# Swapping residues on a minibinder against a DUF7736 protein

The starting design was an 82-residue, three-helix minibinder that rested mainly by its first and third helices on a DUF7736 domain-containing protein from Alphaproteobacteria.

Target sequence: MAETHEFPTLEVATAMTGIALCSTSISRMHEIATVLAGHDVWTHELGHRETMDAIGAHARIGLPDMPTRHEAEANWKAAAEKATSAYGDTVTVTRGTMQRSADPVSTLAGMMNKPAA

Starting design: SAELRRVLEEHDARMAEIFARLPPSEERRREVLAAFDDLVRRLRAIPGMPEEVVRTIVENKGGFYRLLAQSDEIGREQRREQ

Backbone model:
């Protein structure tokens, strides 16, 4: 059936928002982002707002009460409290089903619009 | 492009090496910034590399750094409270 993982709630919330809500490792963030998306993620993409927002939106279907990026940016302690109040200290995550429409190279190249200039 | 893929793969390997070797610290953060600066340089060297792609990587550098710096600060604050 669906593949599931158990992770610290604040690490999942950090991956979903792109804002640090706890002390964590980059290898953990990469692992969680990969599980949430359901496909591999490049390291530089952990810093890419649009990529992480898309992963977060996808994961939110199953975790609707997680803080948003905006909430985390405004007050990270309040966002962390919201996450743990909603889900406790650990949360079970179902592996995502996002389709990477193109490999990471094509994603970067796809950011090139052909402007009418 | 095989060249773009190779540059990105090497960047990921360099980042993995940095995190395996160095604990949370200003030194680690400086090496992360240096790795991204090198990535930008290598991307610009690829013929026909769109400036928008380079600009996006520069933005990713900033986002990654802020994530790392805040995570490091939270850890430092928690150790202080012990």
């Amino acid at each position: 059936m669906a593949e599931t993982h158990e992770f610290p709630t604040l690490e999942v919330a950090t991956a979903m928002t792109g804002i640090a809500l706890c002390s964590t490792s980059i290898s953990r963030m990469h692992e969680i982002a990969t599980v949430l998306a359901g496909h591999d993620v490049w390291t530089h993409e952990l810093g890419h707002r649009e990529t992480m927002d898309a992963i977060g939106a996808h994961a939110r279907i199953g975790l609707p009460d997680m803080p948003t990026r905006h909430e985390a940016e405004a007050n990270w302690k309040a966002a962390a409290e919201k996450a743990t109040s909603a889900y406790g200290d650990t949360v079970t995550v179902t592996r995502g089903t996002m389709q990477r429409s193109a490999d990471p190279v094509s994603t970067l190249a796809g950011m090139m619009n052909k402007p009418a200039a | 492009s095989a060249e773009l893929r190779r540059v990105l793969e090497e960047h990921d390997a360099r980042m993995a090496e940095i995190f395996a070797r160095l604990p949370p610290s200003e030194e680690r953060r400086r090496e992360v910034l240096a790795a991204f600066d090198d990535l930008v340089r290598r991307l610009r060297a690829i013929p026909g590399m769109p400036e928008e792609v380079v600009r996006t990587i520069v933005e990713n550098k900033g986002g990654f750094y802020r994530l790392l710096a805040q995570s490091d600060e939270i850890g430092r604050e928690q150790r202080r409270e012990q």

On helix 1, binder L8 and E9 lay against target W42, binder D12 hydrogen-bonded to target T43, and binder R5 formed a salt bridge with target D103. On helix 3, binder N60 hydrogen-bonded to target H44, while binder F64, L67 and I74 covered a largely nonpolar surface including target I19, A20, I26, L46 and W76.

All structures and effects here came from computational prediction, and none was confirmed by experiment. Each round applied swaps to the baseline, meaning the best binder so far.

## Round 1: G63N

G63N, in helix 3, was predicted to improve binding. Glycine had only grazed target G47, whereas asparagine hydrogen-bonded to its backbone and also lay against target R49. A neutral amide probably made use of a backbone group that glycine could not reach. The swap entered the baseline.

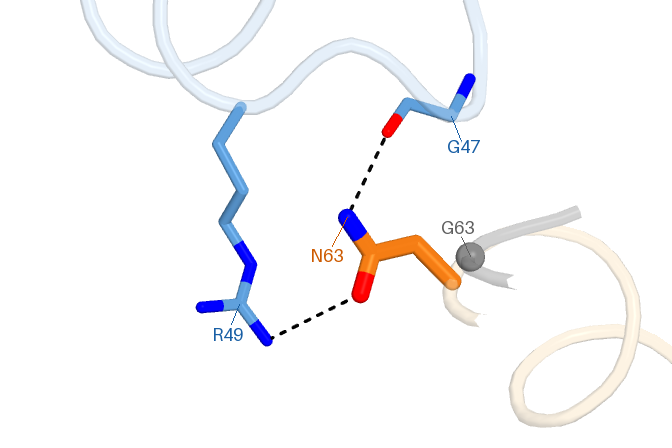
G63N beside target G47 and R49, with the old side chain in gray, the new one in orange and target residues in blue. The close-ups each come from a single predicted structure, whose polar contacts are dashed; the text counts only contacts that most of the models share.

## Round 2: N63D

N63D was predicted to impair binding. Aspartate formed a salt bridge with target R49 but lost the hydrogen bond to target G47. Unlike asparagine, its side chain cannot donate a hydrogen bond, and the charge pair apparently did not compensate. The baseline kept N63.

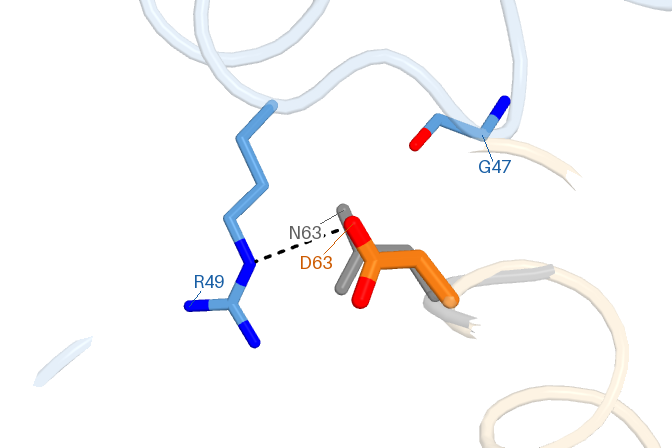
N63D with target G47 and R49.

## Round 3: R5L, L8M, D12H and T56Y

Together, these swaps were predicted to impair binding severely, and they were dropped. On helix 1, binder L5 lost the salt bridge to target D103, while binder M8 kept leucine's partners. Binder H12 hydrogen-bonded to target T43 but lacked aspartate's bonds to the backbone of target T43 and H44. On helix 3, binder Y56 spread beyond target M111 onto H44, H48 and L108. The lost backbone bonds were a plausible cause, though no swap was isolated.

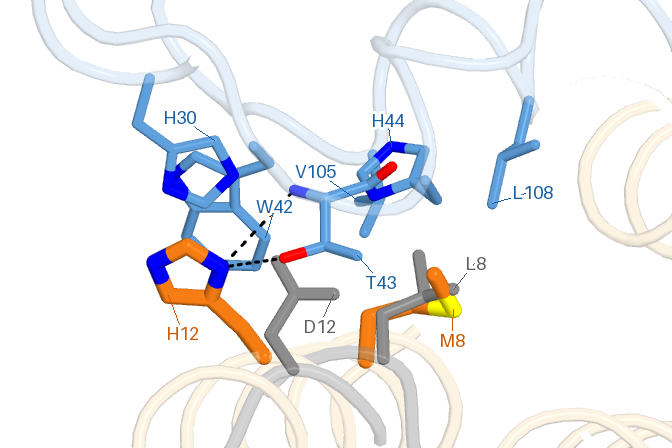
L8M and D12H among target W42, T43, H44, V105 and L108.

## Round 4: E9A, F19M, I46A and N63R

This set was predicted to impair binding and was not kept. Binder A9 no longer reached target W42, binder M19 retained phenylalanine's contact with target I26, and binder loop position 46 had no lasting contact either way. Binder R63 preserved the bond to target G47 but brought positive charge near target R49, so repulsion may have contributed.

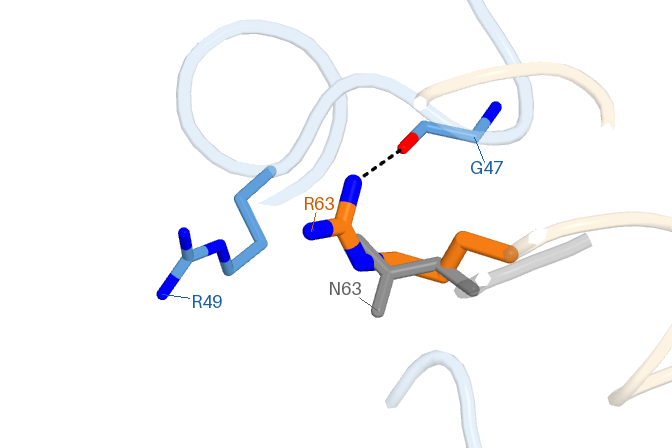
N63R next to target G47 and R49.

## Round 5: G75H

Predicted binding was essentially unchanged by G75H. Late in helix 3, histidine rested against target S23, which glycine had only brushed. Covering this small polar residue seemed to offer little, and the baseline retained glycine.

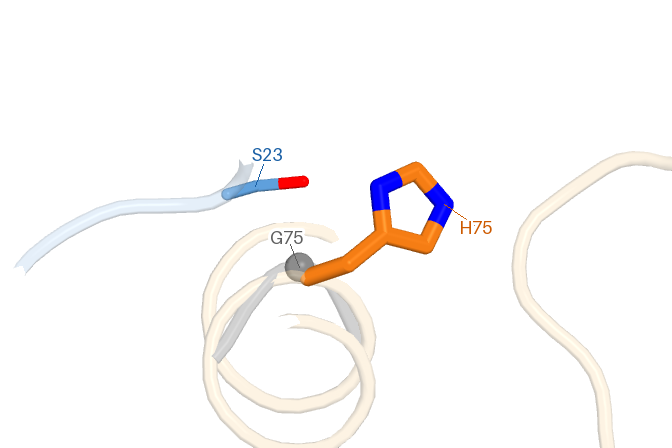
G75H beside target S23.

## Round 6: T56Q

Swapping binder T56 for glutamine was predicted to improve binding. The contact from this helix 3 position moved from target M111 to H48, a polar ring that a longer polar side chain may suit. Elsewhere, binder F36 and I57 settled against target H44, and binder D12 traded its bond to the H44 backbone for one to the side chain of target T43, so the benefit may have been partly indirect. T56Q joined G63N in the baseline.

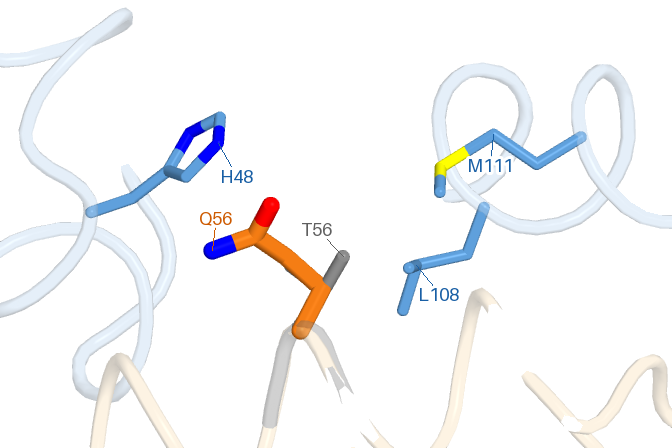
T56Q with target H48, L108 and M111.

## Round 7: I46G, Q56E, F64D and L67V

The combination was predicted to impair binding greatly and was discarded. Binder D64 gained a hydrogen bond to the backbone of target G47, but put a carboxylate where an aromatic ring had met target I26 and L46. Binder V67 kept target A20 but lost I19, binder E56 hydrogen-bonded to target H48, and binder G46 gave up a faint contact with target M112. The binder also shifted on the target. Burying a charge among nonpolar residues was a likely cost, although the effects could not be separated.

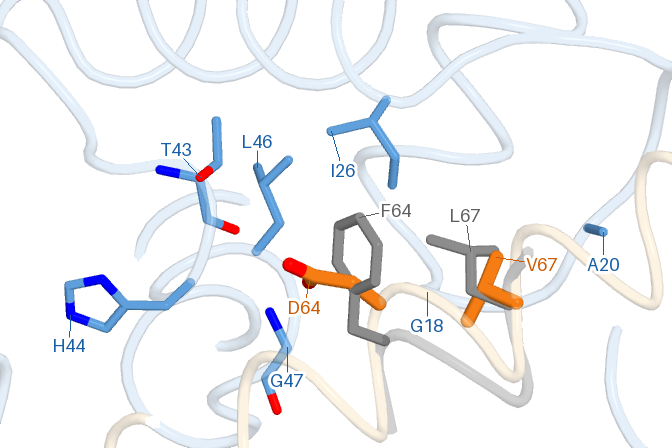
F64D and L67V near target A20, I26, L46 and G47.

## Round 8: E52A

E52A left predicted binding about level. Neither side chain at this helix 3 position held a lasting contact with the target, which fitted the result. The baseline stayed as it was.

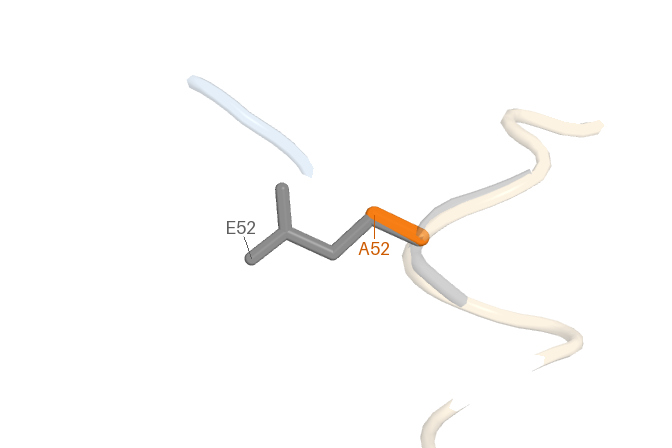
E52A, with no target residue near enough to draw.

## Round 9: V53A

V53A made no appreciable difference to predicted binding. Valine on helix 3 had leaned on target M111 and alanine hardly reached it, suggesting that this contact mattered little. The swap was not adopted in this round.

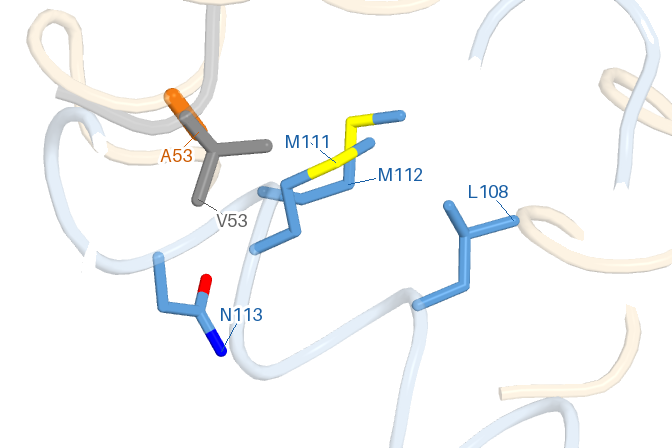
V53A near target L108, M111, M112 and N113.

## Round 10: E81R

With E81R, predicted binding held steady. Glutamate at the end of helix 3 had no regular partner. Arginine sat near the like-charged target K77, and the salt bridge from binder E77 to that lysine disappeared. These peripheral charges appeared unimportant, and the baseline kept E81.

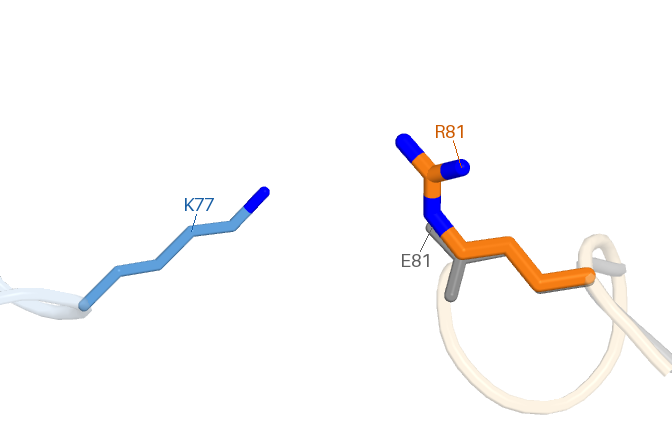
E81R beside target K77.

## Round 11: L67Y

L67Y was predicted to impair binding. Leucine on helix 3 had fitted against target I19 and A20; tyrosine kept A20 but exchanged I19 for target T14. Binder Q70 gained a bond to the backbone of target A20, yet farther away binder L8 left target W42 and binder D12 lost its bond to the side chain of target T43. The bulkier ring may have disturbed the overall fit, and leucine stayed.

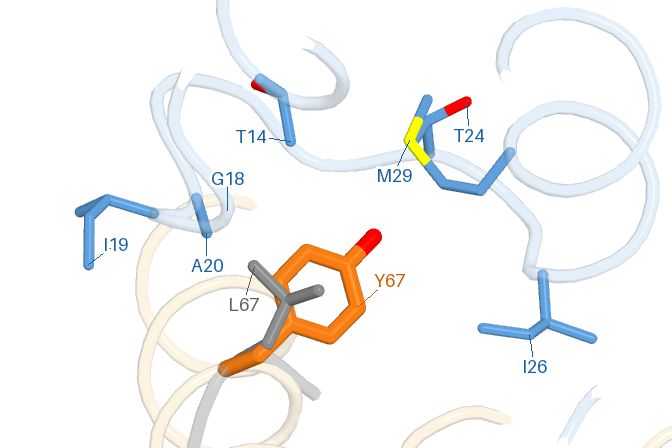
L67Y among target T14, I19, A20 and I26.

## Round 12: L8V, A34D, V58I and N63R

As a group, these swaps were predicted to impair binding and were set aside. Binder V8 stayed on target W42 but traded target V105 and L108 for H44 and M112. Binder positions 34 and 58 had no persistent target contact before or after. Binder R63 again kept the bond to target G47 while approaching target R49, consistent with repulsion but not proof of it.

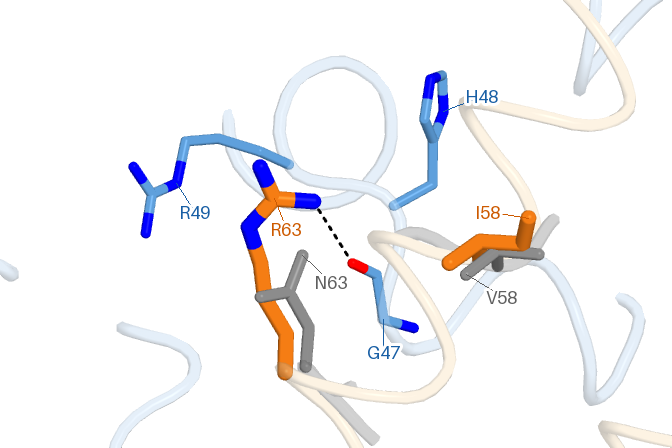
N63R and V58I with target G47, H48 and R49.

## Round 13: R5D

R5D had no clear effect on predicted binding and was not retained. Arginine's salt bridge to target D103 and contact with target V105 vanished, leaving aspartate just skimming target W42. The bridge was apparently dispensable, as ion pairs exposed to water often are.

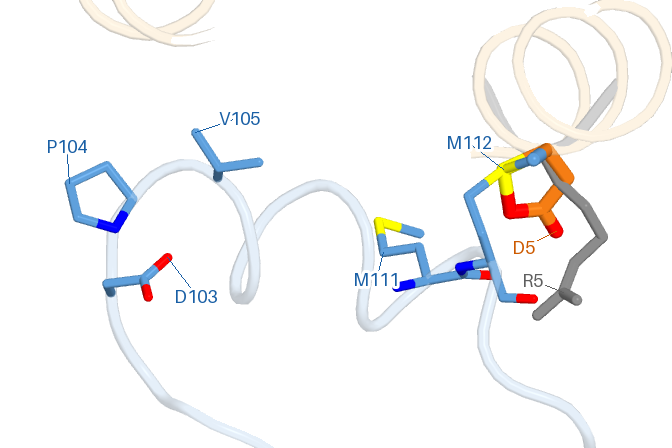
R5D with target D103, P104 and V105.

## Round 14: S1F, R5M, F64L and R66W

These swaps were predicted to impair binding sharply, and none was kept. Binder F1 made only a glancing contact, much as serine had, and binder M5 moved from target D103 and V105 to W42. Binder W66 removed a positive charge near target R49 but found no stable partner. Binder L64 still met target I26 and L46 and added G47, while binder L67 lost target I19. Leucine may have filled the site less well than phenylalanine, but the contacts did not explain so large a drop.

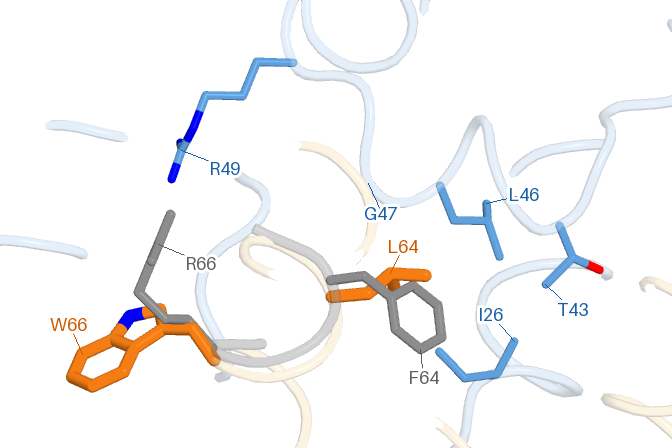
F64L and R66W near target I26, L46, G47 and R49.

## Round 15: R5E

Predicted binding stayed much the same with R5E. Like aspartate, glutamate gave up target D103 and V105 and only brushed W42, further evidence that binder position 5 did not need a positive charge. The baseline was unchanged.

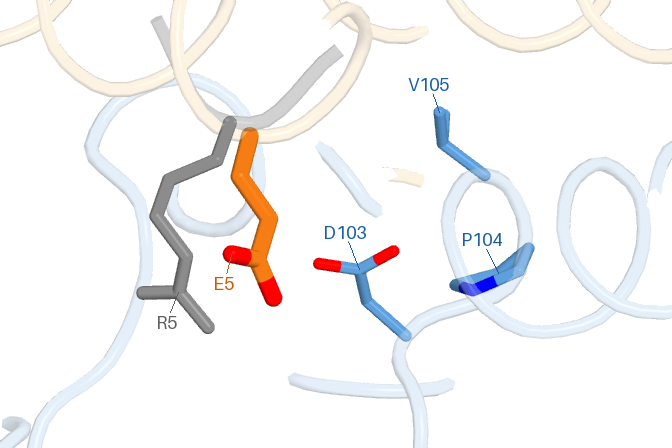
R5E near target D103, P104 and V105.

## Round 16: E3A, R5I, E52A and V53A

Together, these swaps were predicted to improve binding, and all entered the baseline. Binder position 3 remained off the interface, and binder I5 gave up target D103 and V105 for a faint touch on W42. On helix 3, binder A52 now met target M112, and binder A53 moved from target M111 to L108. Smaller side chains may have let this stretch nestle against the nonpolar target helix. However, E52A and V53A had each been neutral alone, so no single swap could be credited.

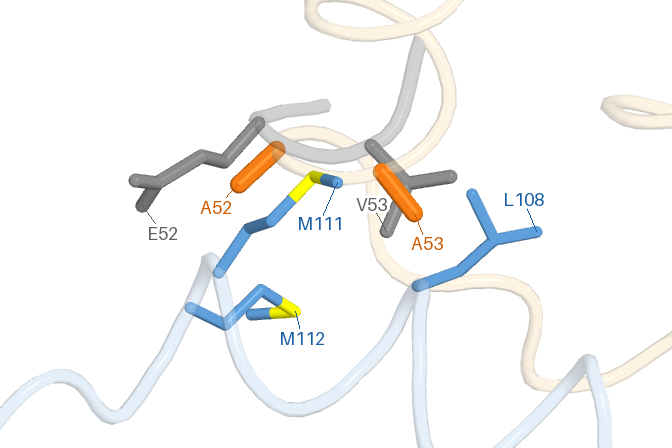
V53A and E52A with target L108, M111 and M112.

## Round 17: E9D, D12N, N60Q and Q70L

This combination was predicted to impair binding heavily and was rejected. Binder N12 lay against target W42 without aspartate's hydrogen bonds to target T43. Binder Q60 stayed beside target G47 and H48 but lost asparagine's bonds to target H44. Binder D9 kept target W42, and binder L70 added target W76 to its contact with A20. The missing hydrogen bonds were the likeliest explanation, since even conservative swaps can alter the charge or reach such bonds require.

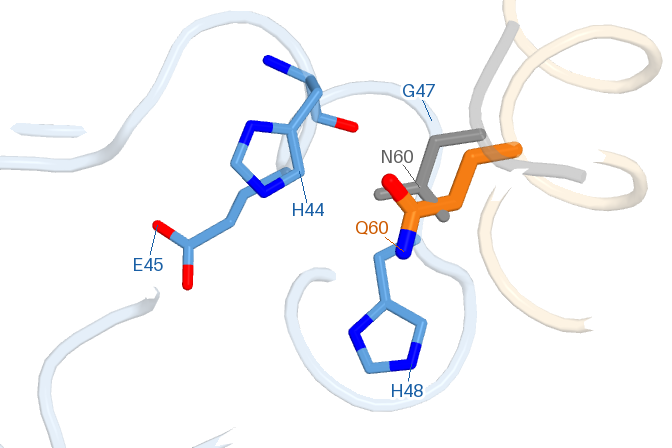
N60Q among target H44, E45, G47 and H48.

## The final design

The best design came from round 16 and carried E3A, R5I, E52A, V53A, T56Q and G63N. It was predicted to bind far better than the start, and its interface was modelled with confidence.

Final design: SAALIRVLEEHDARMAEIFARLPPSEERRREVLAAFDDLVRRLRAIPGMPEAAVRQIVENKGNFYRLLAQSDEIGREQRREQ

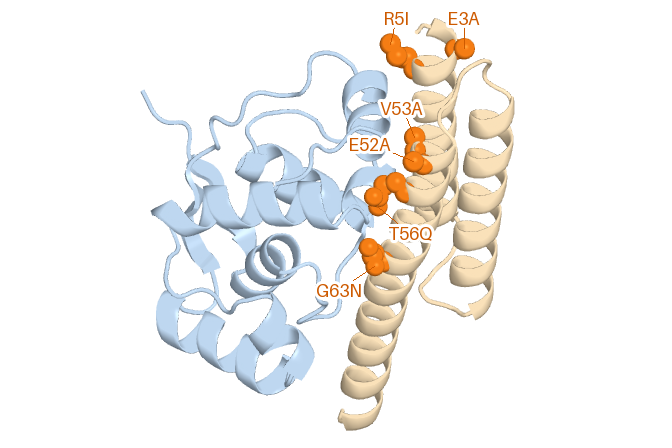
The final complex, with the target in pale blue, the binder in pale orange and side chains that differ from the start as orange spheres.

## What this target wants

The predictions favored precise hydrogen bonding along target T43 to G47: binder D12 to T43, binder N60 to H44 and binder N63 to G47, with binder Q56 alongside target H48. Single swaps supported the neutral amides at binder positions 56 and 63, whereas the case for D12 and N60 rested on grouped swaps.

Beside these bonds, the predictions favored well-fitted nonpolar side chains: binder F64 on target I26 and L46, and binder L67 on target I19 and A20. Binder I74 extended that patch but was never varied. Alanines at binder positions 52 and 53 were favored only as part of a combination, and charges at binder positions 5 and 81 mattered little.

The predictions argued against aspartate at binder position 63 and tyrosine at 67. Less directly, they also disfavored arginine at 63, replacing the aromatic ring at 64, and swaps that broke the hydrogen bonds of binder D12 or N60.